Q: The target is a glutaredoxin from Pseudomonadota: MPTITMYSTRSCPFCVQAENLLARKGLAVNKILVDQNPDEFATMIARSARRSVPQIFIGEQHVGGFTDLLALDQSGQLPQWLAQG

The starting design is a 73-residue minibinder: LNRLGLNRNFSRRDRRDFRRMLREFPDEARELRRLARFVVRNPSDENIRIFLDVLKYAPAIADIRMLKVMAEQ

Computed backbone of the complex, before any changes:
Amino acid sequence: MPTITMYSTRSCPFCVQAENLLARKGLAVNKILVDQNPDEFATMIARSARRSVPQIFIGEQHVGGFTDLLALDQSGQLPQWLAQG
Amino acid sequence: LNRLGLNRNFSRRDRRDFRRMLREFPDEARELRRLARFVVRNPSDENIRIFLDVLKYAPAIADIRMLKVMAEQ
């Protein structure tokens, strides 16, 4: 199984919802807090071209934020992304 | 929210909280609008619950962010 990475902060309702979705699918997440780590914030920006949290990756593939993850899951495409990692 | 047709599934308080979150949390506002549009187009009970859960975090987020600003002084 690929590593699922989520850039997050502690005060982020969409990050909570993304984590809940992944947990319901039985998927562990490597959560990286950017509100106390400027190097990790810079890495998130470099990888995603976005400054907002959450940013979710399956392996090296950029999913996007919470709404993108929700759409990916509800379209049935999440297993395909997991297989590529 | 009214223009998006969510009135039947949401209370007056929910609509007020949505507008307040858009106004007071600009960093979250873009994603909140995206989620609202997705829920309107896919109005399942699950999606509505997800949206309402996001709205109920707004007061807690404001409190946490205010405490952090005060602690950094």
């Amino acid at each position: 199984m690929p590593t699922i990475t989520m850039y997050s902060t502690r005060s982020c309702p969409f990050c909570v919802q993304a984590e809940n979705l992944l947990a319901r699918k039985g998927l562990a997440v490597n959560k990286i807090l950017v509100d106390q780590n400027p190097d990790e914030f810079a890495t998130m920006i470099a990888r995603s071209a976005r400054r907002s949290v959450p940013q979710i990756f399956i392996g090296e593939q950029h999913v996007g934020g919470f709404t993108d993850l929700l759409a990916l899951d509800q379209s049935g495409q999440l297993p395909q992304w997991l297989a590529q990692g | 929210l009214n223009r998006l047709g969510l009135n039947r599934n949401f209370s007056r308080r929910d609509r007020r909280d949505f507008r307040r979150m858009l106004r007071e949390f600009p960093d979250e506002a873009r994603e909140l609008r995206r989620l609202a549009r997705f829920v309107v187009r896919n109005p399942s009970d699950e999606n509505i619950r997800i949206f309402l859960d996001v709205l109920k975090y707004a007061p807690a987020i404001a409190d946490i962010r205010m405490l952090k600003v005060m602690a950094e002084q």

How does it sit?

A: All structures and binding changes here are computed, not measured in a laboratory. Binder helices 2 and 3 supply most contacts, covering the target's Pro13 and Phe14 and its helical stretch from Phe66 to Gln74. Each variant is compared with the template, the best design so far.

Q: What do the binder substitutions F10P and A58Y do? Both old residues lie in loops, without lasting target contact.

A: The pair is predicted to be advantageous and enters the template. Tyr58 rests against target Pro13, while Pro10 makes no contact. Binder Glu28 loosens from target Phe14, and binder Glu31 loses its hydrogen bonds to target Thr67. Aromatic rings pair well with proline, which may explain the gain, though neither substitution is isolated.

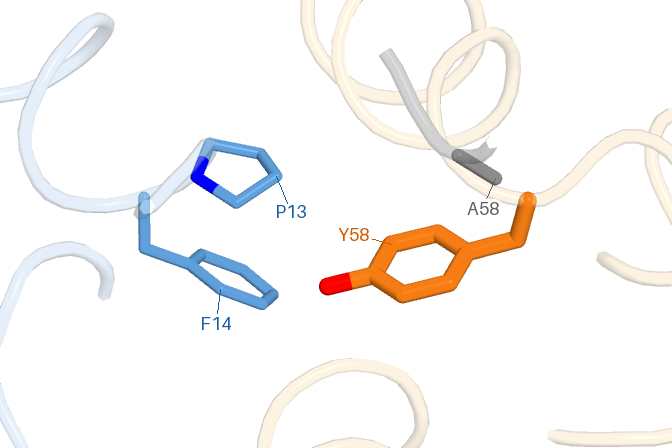
A58Y near target Pro13 and Phe14, with the old side chain gray, the new one orange and target residues blue. These views use one predicted model apiece and draw its polar contacts as dashes; only those that persist from model to model count as bonds in the text.

Q: What about E28L, R34K and N47S? In helix 2, Glu28 grazes target Phe14 and Arg34 forms a salt bridge with target Asp68. Asn47, in helix 3, hydrogen-bonds to target Gln74.

A: This variant scores far below the template. Leu28 remains marginal, and Lys34 keeps the bridge and touches target Thr67, but Ser47 loses contact. Serine may be too short to reach.

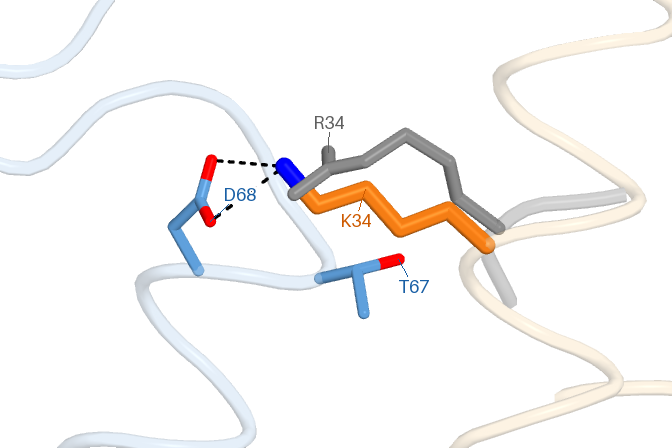
R34K beside target Thr67 and Asp68.

Q: And Y57H with R65M? Tyr57, in helix 3, leans on target Pro13; Arg65, in helix 4, has no stable partner in this template.

A: Together they are expected to hurt. His57 still meets target Pro13, Met65 stays free, and binder Asp27 gains target Ser52. These contacts do not explain the drop.

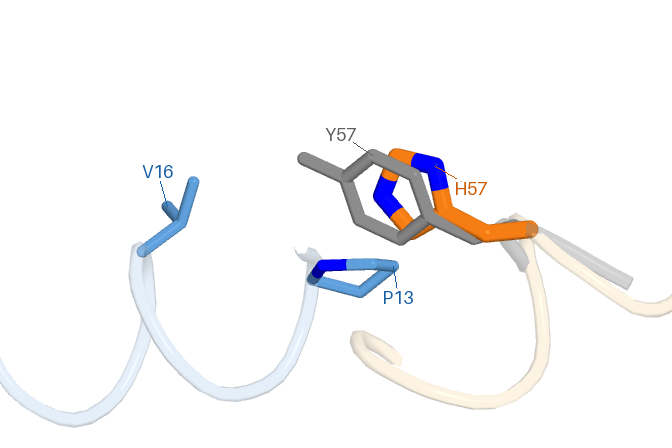
Y57H with target Pro13 and Val16.

Q: Y58A removes the loop's ring from target Pro13, and P59A replaces a noncontacting proline in helix 4. What follows?

A: The variant ranks lower. Ala58 only brushes target Pro13, although binder Ile61 now reaches that residue and target Ser11. This supports a role for the ring, but losing Pro59 could also alter the backbone.

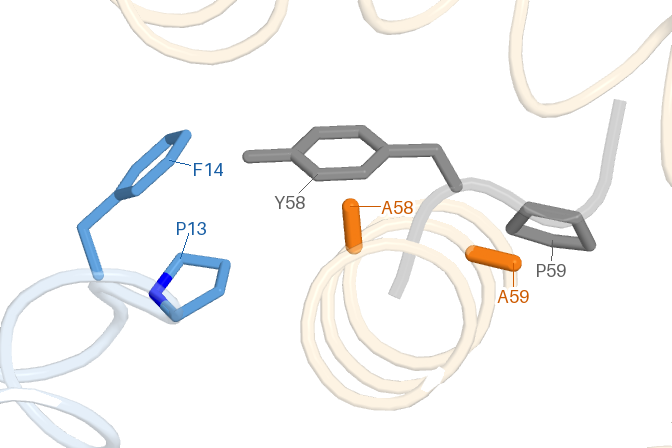
Y58A and P59A near target Pro13 and Phe14.

Q: How about L55K in helix 3 with R65M? Neither old residue holds on to the target.

A: This scores above the template and replaces it. Neither new residue engages the target either, and binder Arg30 comes near the like-charged target Arg50. The contacts offer no reason for the improvement.

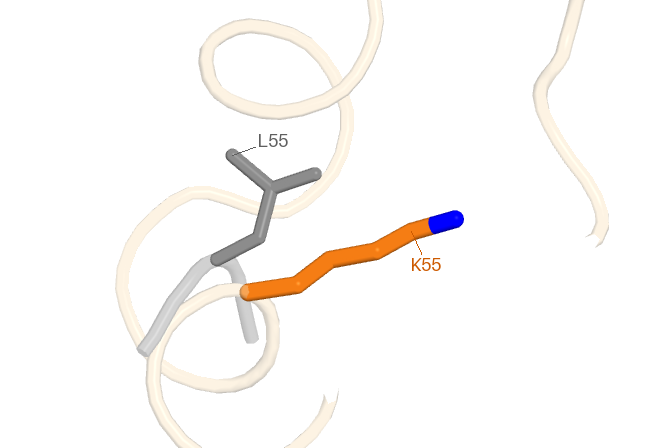
L55K, with no target residue close enough to draw.

Q: What of F38W and E46R? Phe38, in helix 2, lies across target Thr67, Leu70, Ala71 and Gln74. Glu46, in helix 3, pairs with target Arg24 but sits near target Asp73.

A: They are predicted to be tolerated, ranking about level, so the template stays. Trp38 keeps the patch except Thr67 and hydrogen-bonds to target Gln74. Arg46 bridges to target Asp73 but faces target Arg24. Apparently another large aromatic fits, and the charge reversal trades one attraction and repulsion for another.

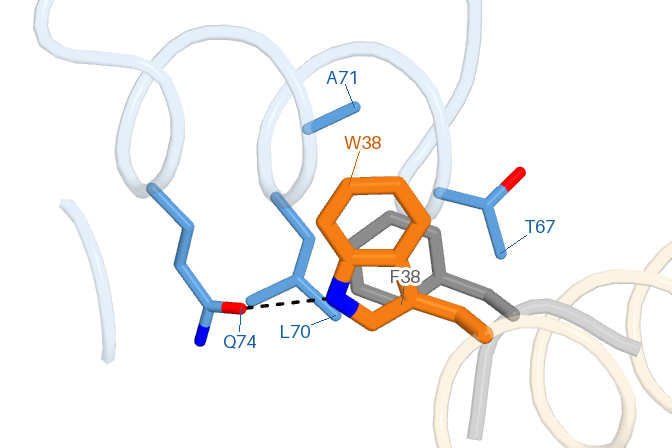
F38W against target Thr67, Leu70, Ala71 and Gln74.

Q: And L32F with I50M? Leu32, in helix 2, touches target Phe14; Ile50, in helix 3, touches target Phe66 and Leu70.

A: The result is expected to be a much weaker binder. Phe32 retains its partner, but Met50 loses target Phe66, and binder Phe38 slips off target Thr67. Both substitutions stay hydrophobic, so shape probably matters.

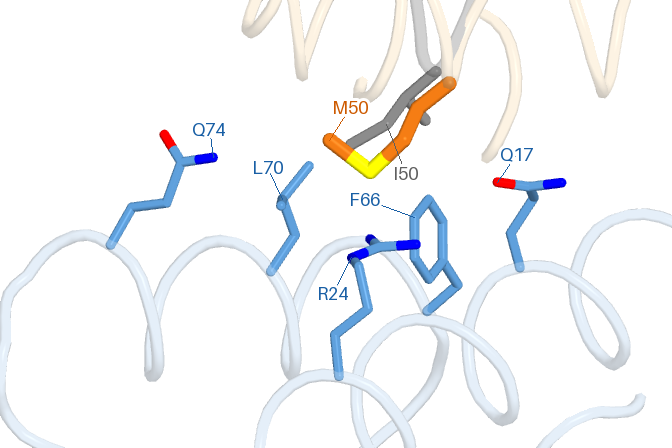
I50M among target Gln17, Phe66 and Leu70.

Q: F38N and Y58M replace the rings on the target's Leu70 patch and Pro13. How do they fare?

A: They are predicted to be severely damaging. No reliable binding arrangement emerges, so new contacts cannot be assigned. Removing both rings plausibly costs too much nonpolar packing.

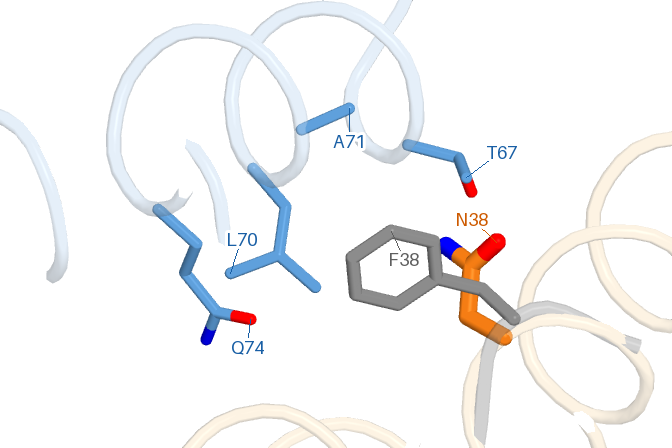
F38N laid onto the earlier design's pose, near target Thr67, Leu70, Ala71 and Gln74.

Q: What about E31L, D53E and V54T? Glu31, in helix 2, contacts target Phe14. In helix 3, Asp53 skims target Gln17, and Val54 touches both those target residues.

A: This combination ranks lower. Leu31 adds packing against target Thr67, Glu53 stays peripheral, and Thr54 keeps target Phe14 while hydrogen-bonding to target Gln17. Binder Glu46 loses its salt bridge. That loss, or a hydroxyl beside a nonpolar ring, may outweigh the additions.

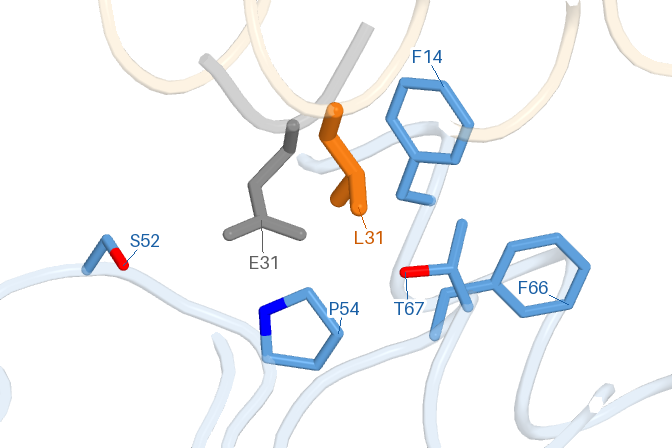
E31L near target Phe14, Phe66 and Thr67.

Q: And D27N with E46P? Asp27, in helix 2, rests on target Ser52, and Glu46 bridges to target Arg24.

A: The pair scores below the template. Asn27 preserves its contact, whereas Pro46 has none. Proline removes the bridge and might also disturb helix 3.

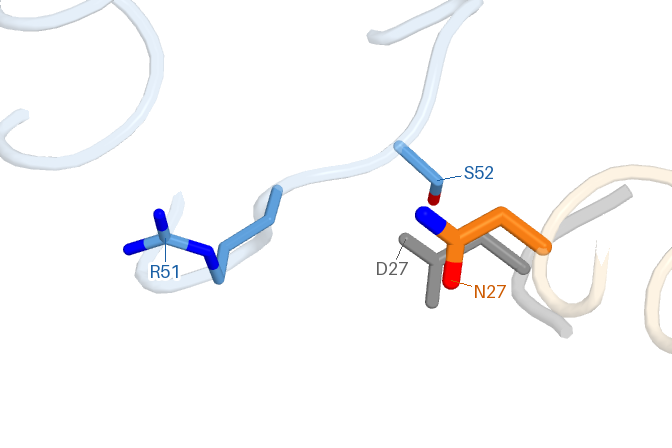
D27N beside target Arg51 and Ser52.

Q: What happens with F38I and I50A, at two residues that share target Leu70?

A: The variant ranks far lower, and its placement on the target is uncertain. Two smaller side chains probably leave that hydrophobic surface poorly covered.

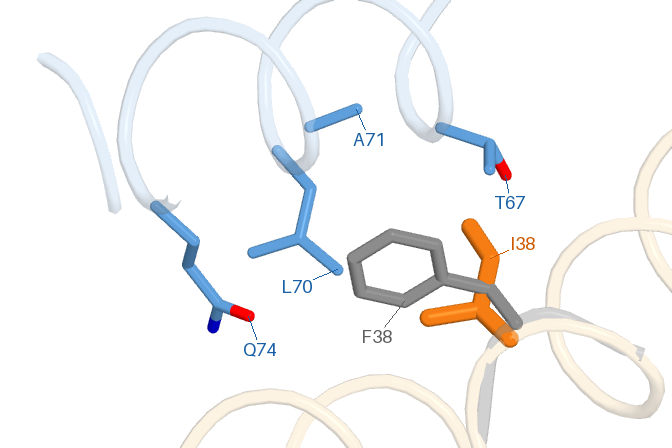
F38I overlaid on the earlier design's pose, with target Thr67, Leu70, Ala71 and Gln74.

Q: How about E31V and F38Q, changing the contacts with target Phe14 and the Leu70 patch?

A: They are expected to hurt badly, and no dependable complex is predicted. Flexible, polar glutamine is probably a poor stand-in for a broad ring, though Val31 may contribute.

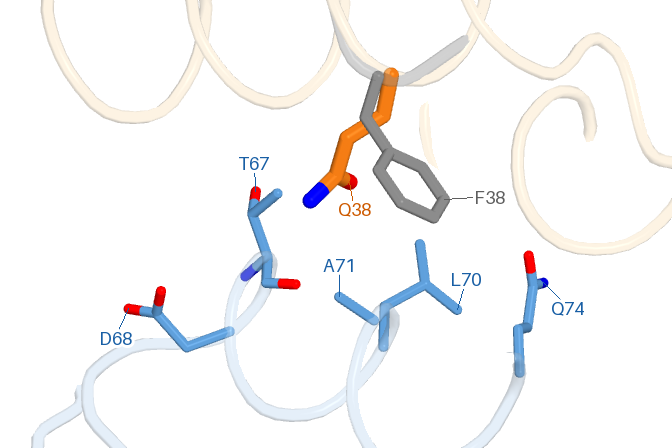
F38Q placed on the earlier design's pose, near target Thr67, Leu70, Ala71 and Gln74.

Q: Suppose E31V comes with L35V instead? Both old residues, in helix 2, touch target Phe14.

A: That is predicted to be damaging. Val31 keeps target Phe14, but Val35 shifts to target Phe66, and binder Leu32 also loses target Phe14. Thinner packing around that ring may be responsible.

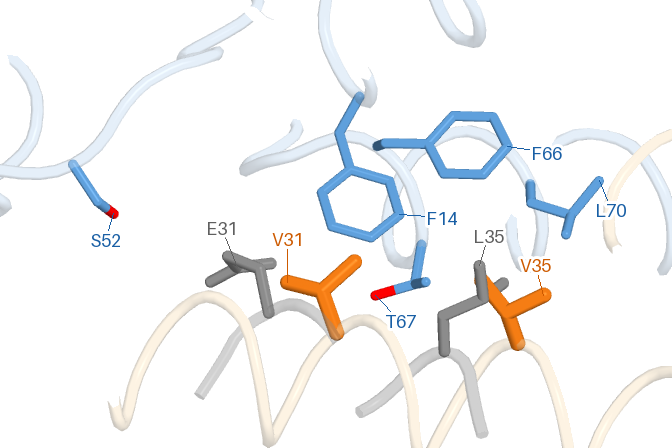
L35V and E31V around target Phe14, Phe66 and Thr67.

Q: And E31I with Y57M, where the old residues meet target Phe14 and Pro13, respectively?

A: This scores far below the template. Both replacements keep those partners, yet binder Leu35 loses target Phe14 and binder Phe38 loses target Thr67. Branched isoleucine might nudge helix 2, but the contacts hardly explain so large a fall.

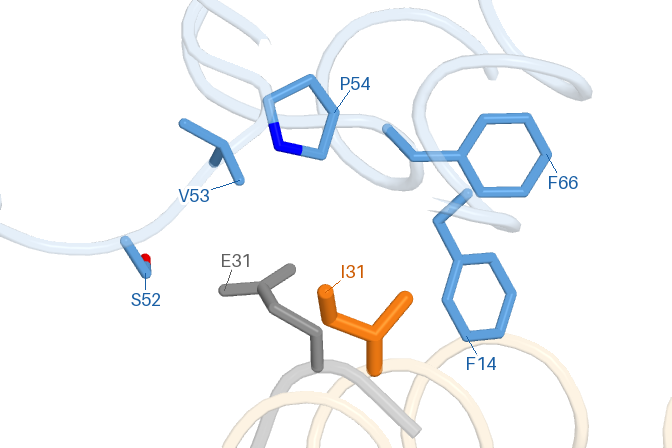
E31I near target Phe14, Ser52 and Phe66.

Q: What do P10F, E46Y and Y58P do? Pro10 has no target partner, Glu46 pairs with target Arg24, and Tyr58 covers target Pro13.

A: The variant is expected to be a weaker binder. Phe10 makes no contact, Tyr46 lies against target Arg24 with a hydrogen bond, and Pro58 leaves target Pro13. This again suggests that the binder's Tyr58 is useful, without isolating it.

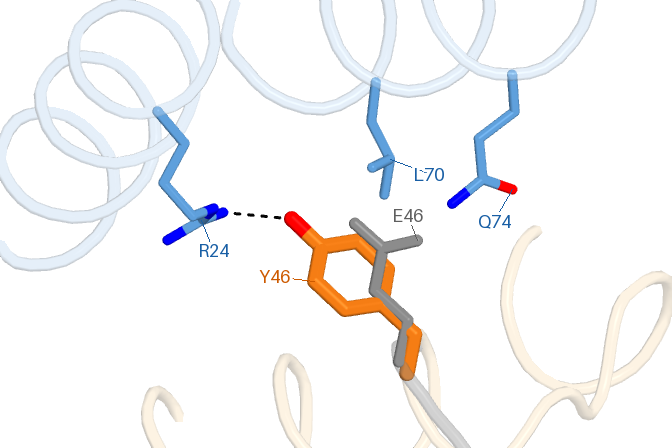
E46Y with target Arg24, Leu70 and Gln74.

Q: What about N47G, I50S and Y57M along helix 3? Asn47 bonds to target Gln74, Ile50 meets target Phe66 and Leu70, and Tyr57 meets target Pro13.

A: They rank lower. Gly47 scarcely reaches target Leu70, Ser50 keeps only target Phe66, and Met57 stays on target Pro13. Binder Glu31 gains hydrogen bonds to target Phe66 and Thr67, but reduced packing and a more flexible helix may cost more.

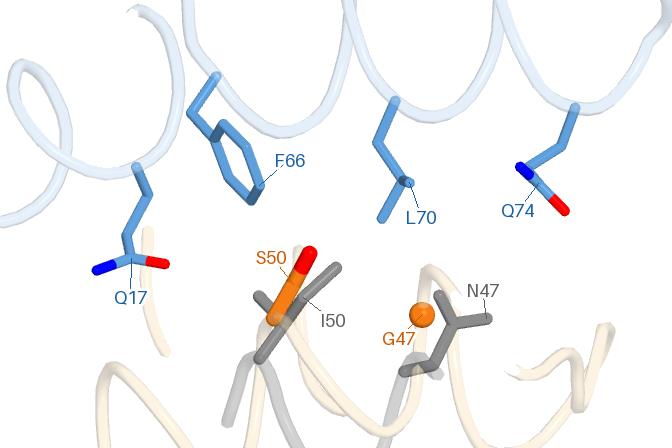
I50S and N47G near target Gln17, Phe66, Leu70 and Gln74.

Q: And L35Q, F38M and D53F? Leu35 touches target Phe14, Phe38 covers the target's Leu70 patch, and Asp53 grazes target Gln17.

A: The set is predicted to be highly damaging, with no trustworthy pose to inspect. Losing the ring at binder position 38 while making position 35 polar is a plausible cause.

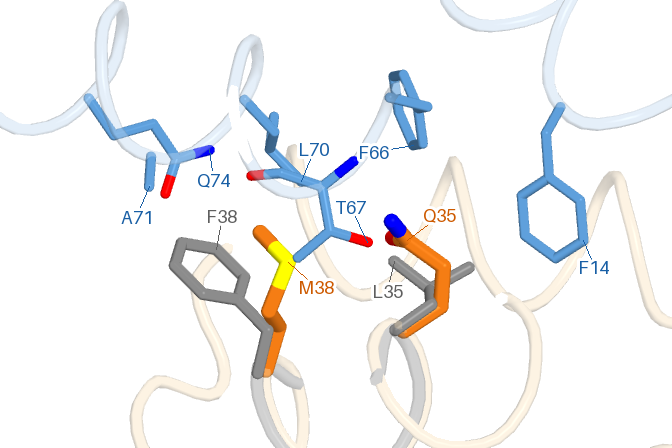
F38M and L35Q laid onto the earlier design's pose, near target Phe14, Phe66 and Leu70.

Q: How do R15Y, N47L and Y57H fare? Arg15, in helix 1, has no regular target contact, Asn47 hydrogen-bonds to target Gln74, and Tyr57 rests on target Pro13.

A: The variant ranks higher and becomes the template. Tyr15 makes no contact, Leu47 nestles against target Leu70 and Gln74, and His57 retains target Pro13. Binder Glu31 gains hydrogen bonds to target Thr67 and the target's Phe66 backbone, while binder Leu35, Phe38 and Ile50 shed some packing. Leucine may usefully extend the hydrophobic surface, but the gain belongs to the combination.

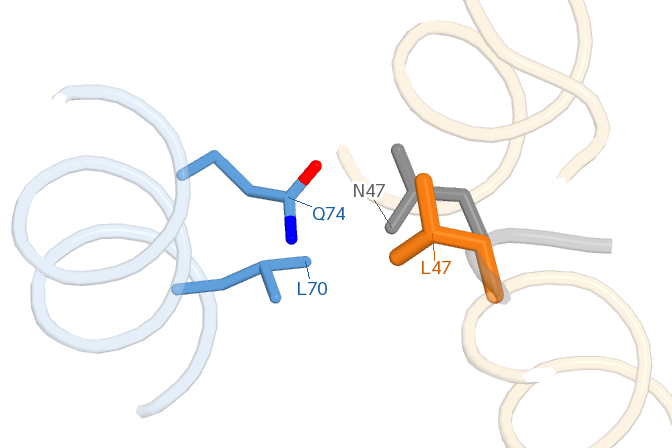
N47L against target Leu70 and Gln74.

Q: Which design comes out best overall?

A: That one, which ranks far above the start and carries F10P, R15Y, N47L, L55K, Y57H, A58Y and R65M: LNRLGLNRNPSRRDYRDFRRMLREFPDEARELRRLARFVVRNPSDELIRIFLDVKKHYPAIADIMMLKVMAEQ

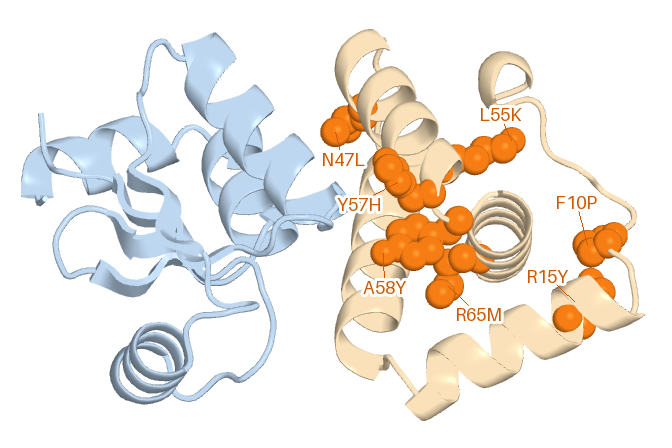
The whole final complex, with the target pale blue, the binder pale orange and side chains that differ from the start as orange spheres.

Q: What does this target want from a binder?

A: The predictions favor a large aromatic at binder position 38, phenylalanine or tryptophan, over target Leu70, Ala71 and Gln74. Beside it, they favor aliphatic side chains, with binder Leu47 on target Leu70 and binder Ile50 on target Phe66. Binder Leu32 and Val54 supply nonpolar cover for target Phe14, and the rings of binder His57 and Tyr58 meet target Pro13.

Polar contacts complete the favored interface. Binder Glu31 hydrogen-bonds to the target backbone at Phe66 and Thr67, while binder Arg34 and Glu46 form salt bridges with target Asp68 and Arg24, respectively.

The predictions disfavor variants with a nonaromatic residue at binder position 38 or 58, a hydrophobic replacement for Glu31, or a substitution at Leu35 or Ile50. Since all these changes come in combinations, the recurring patterns are firmer guides than any single substitution.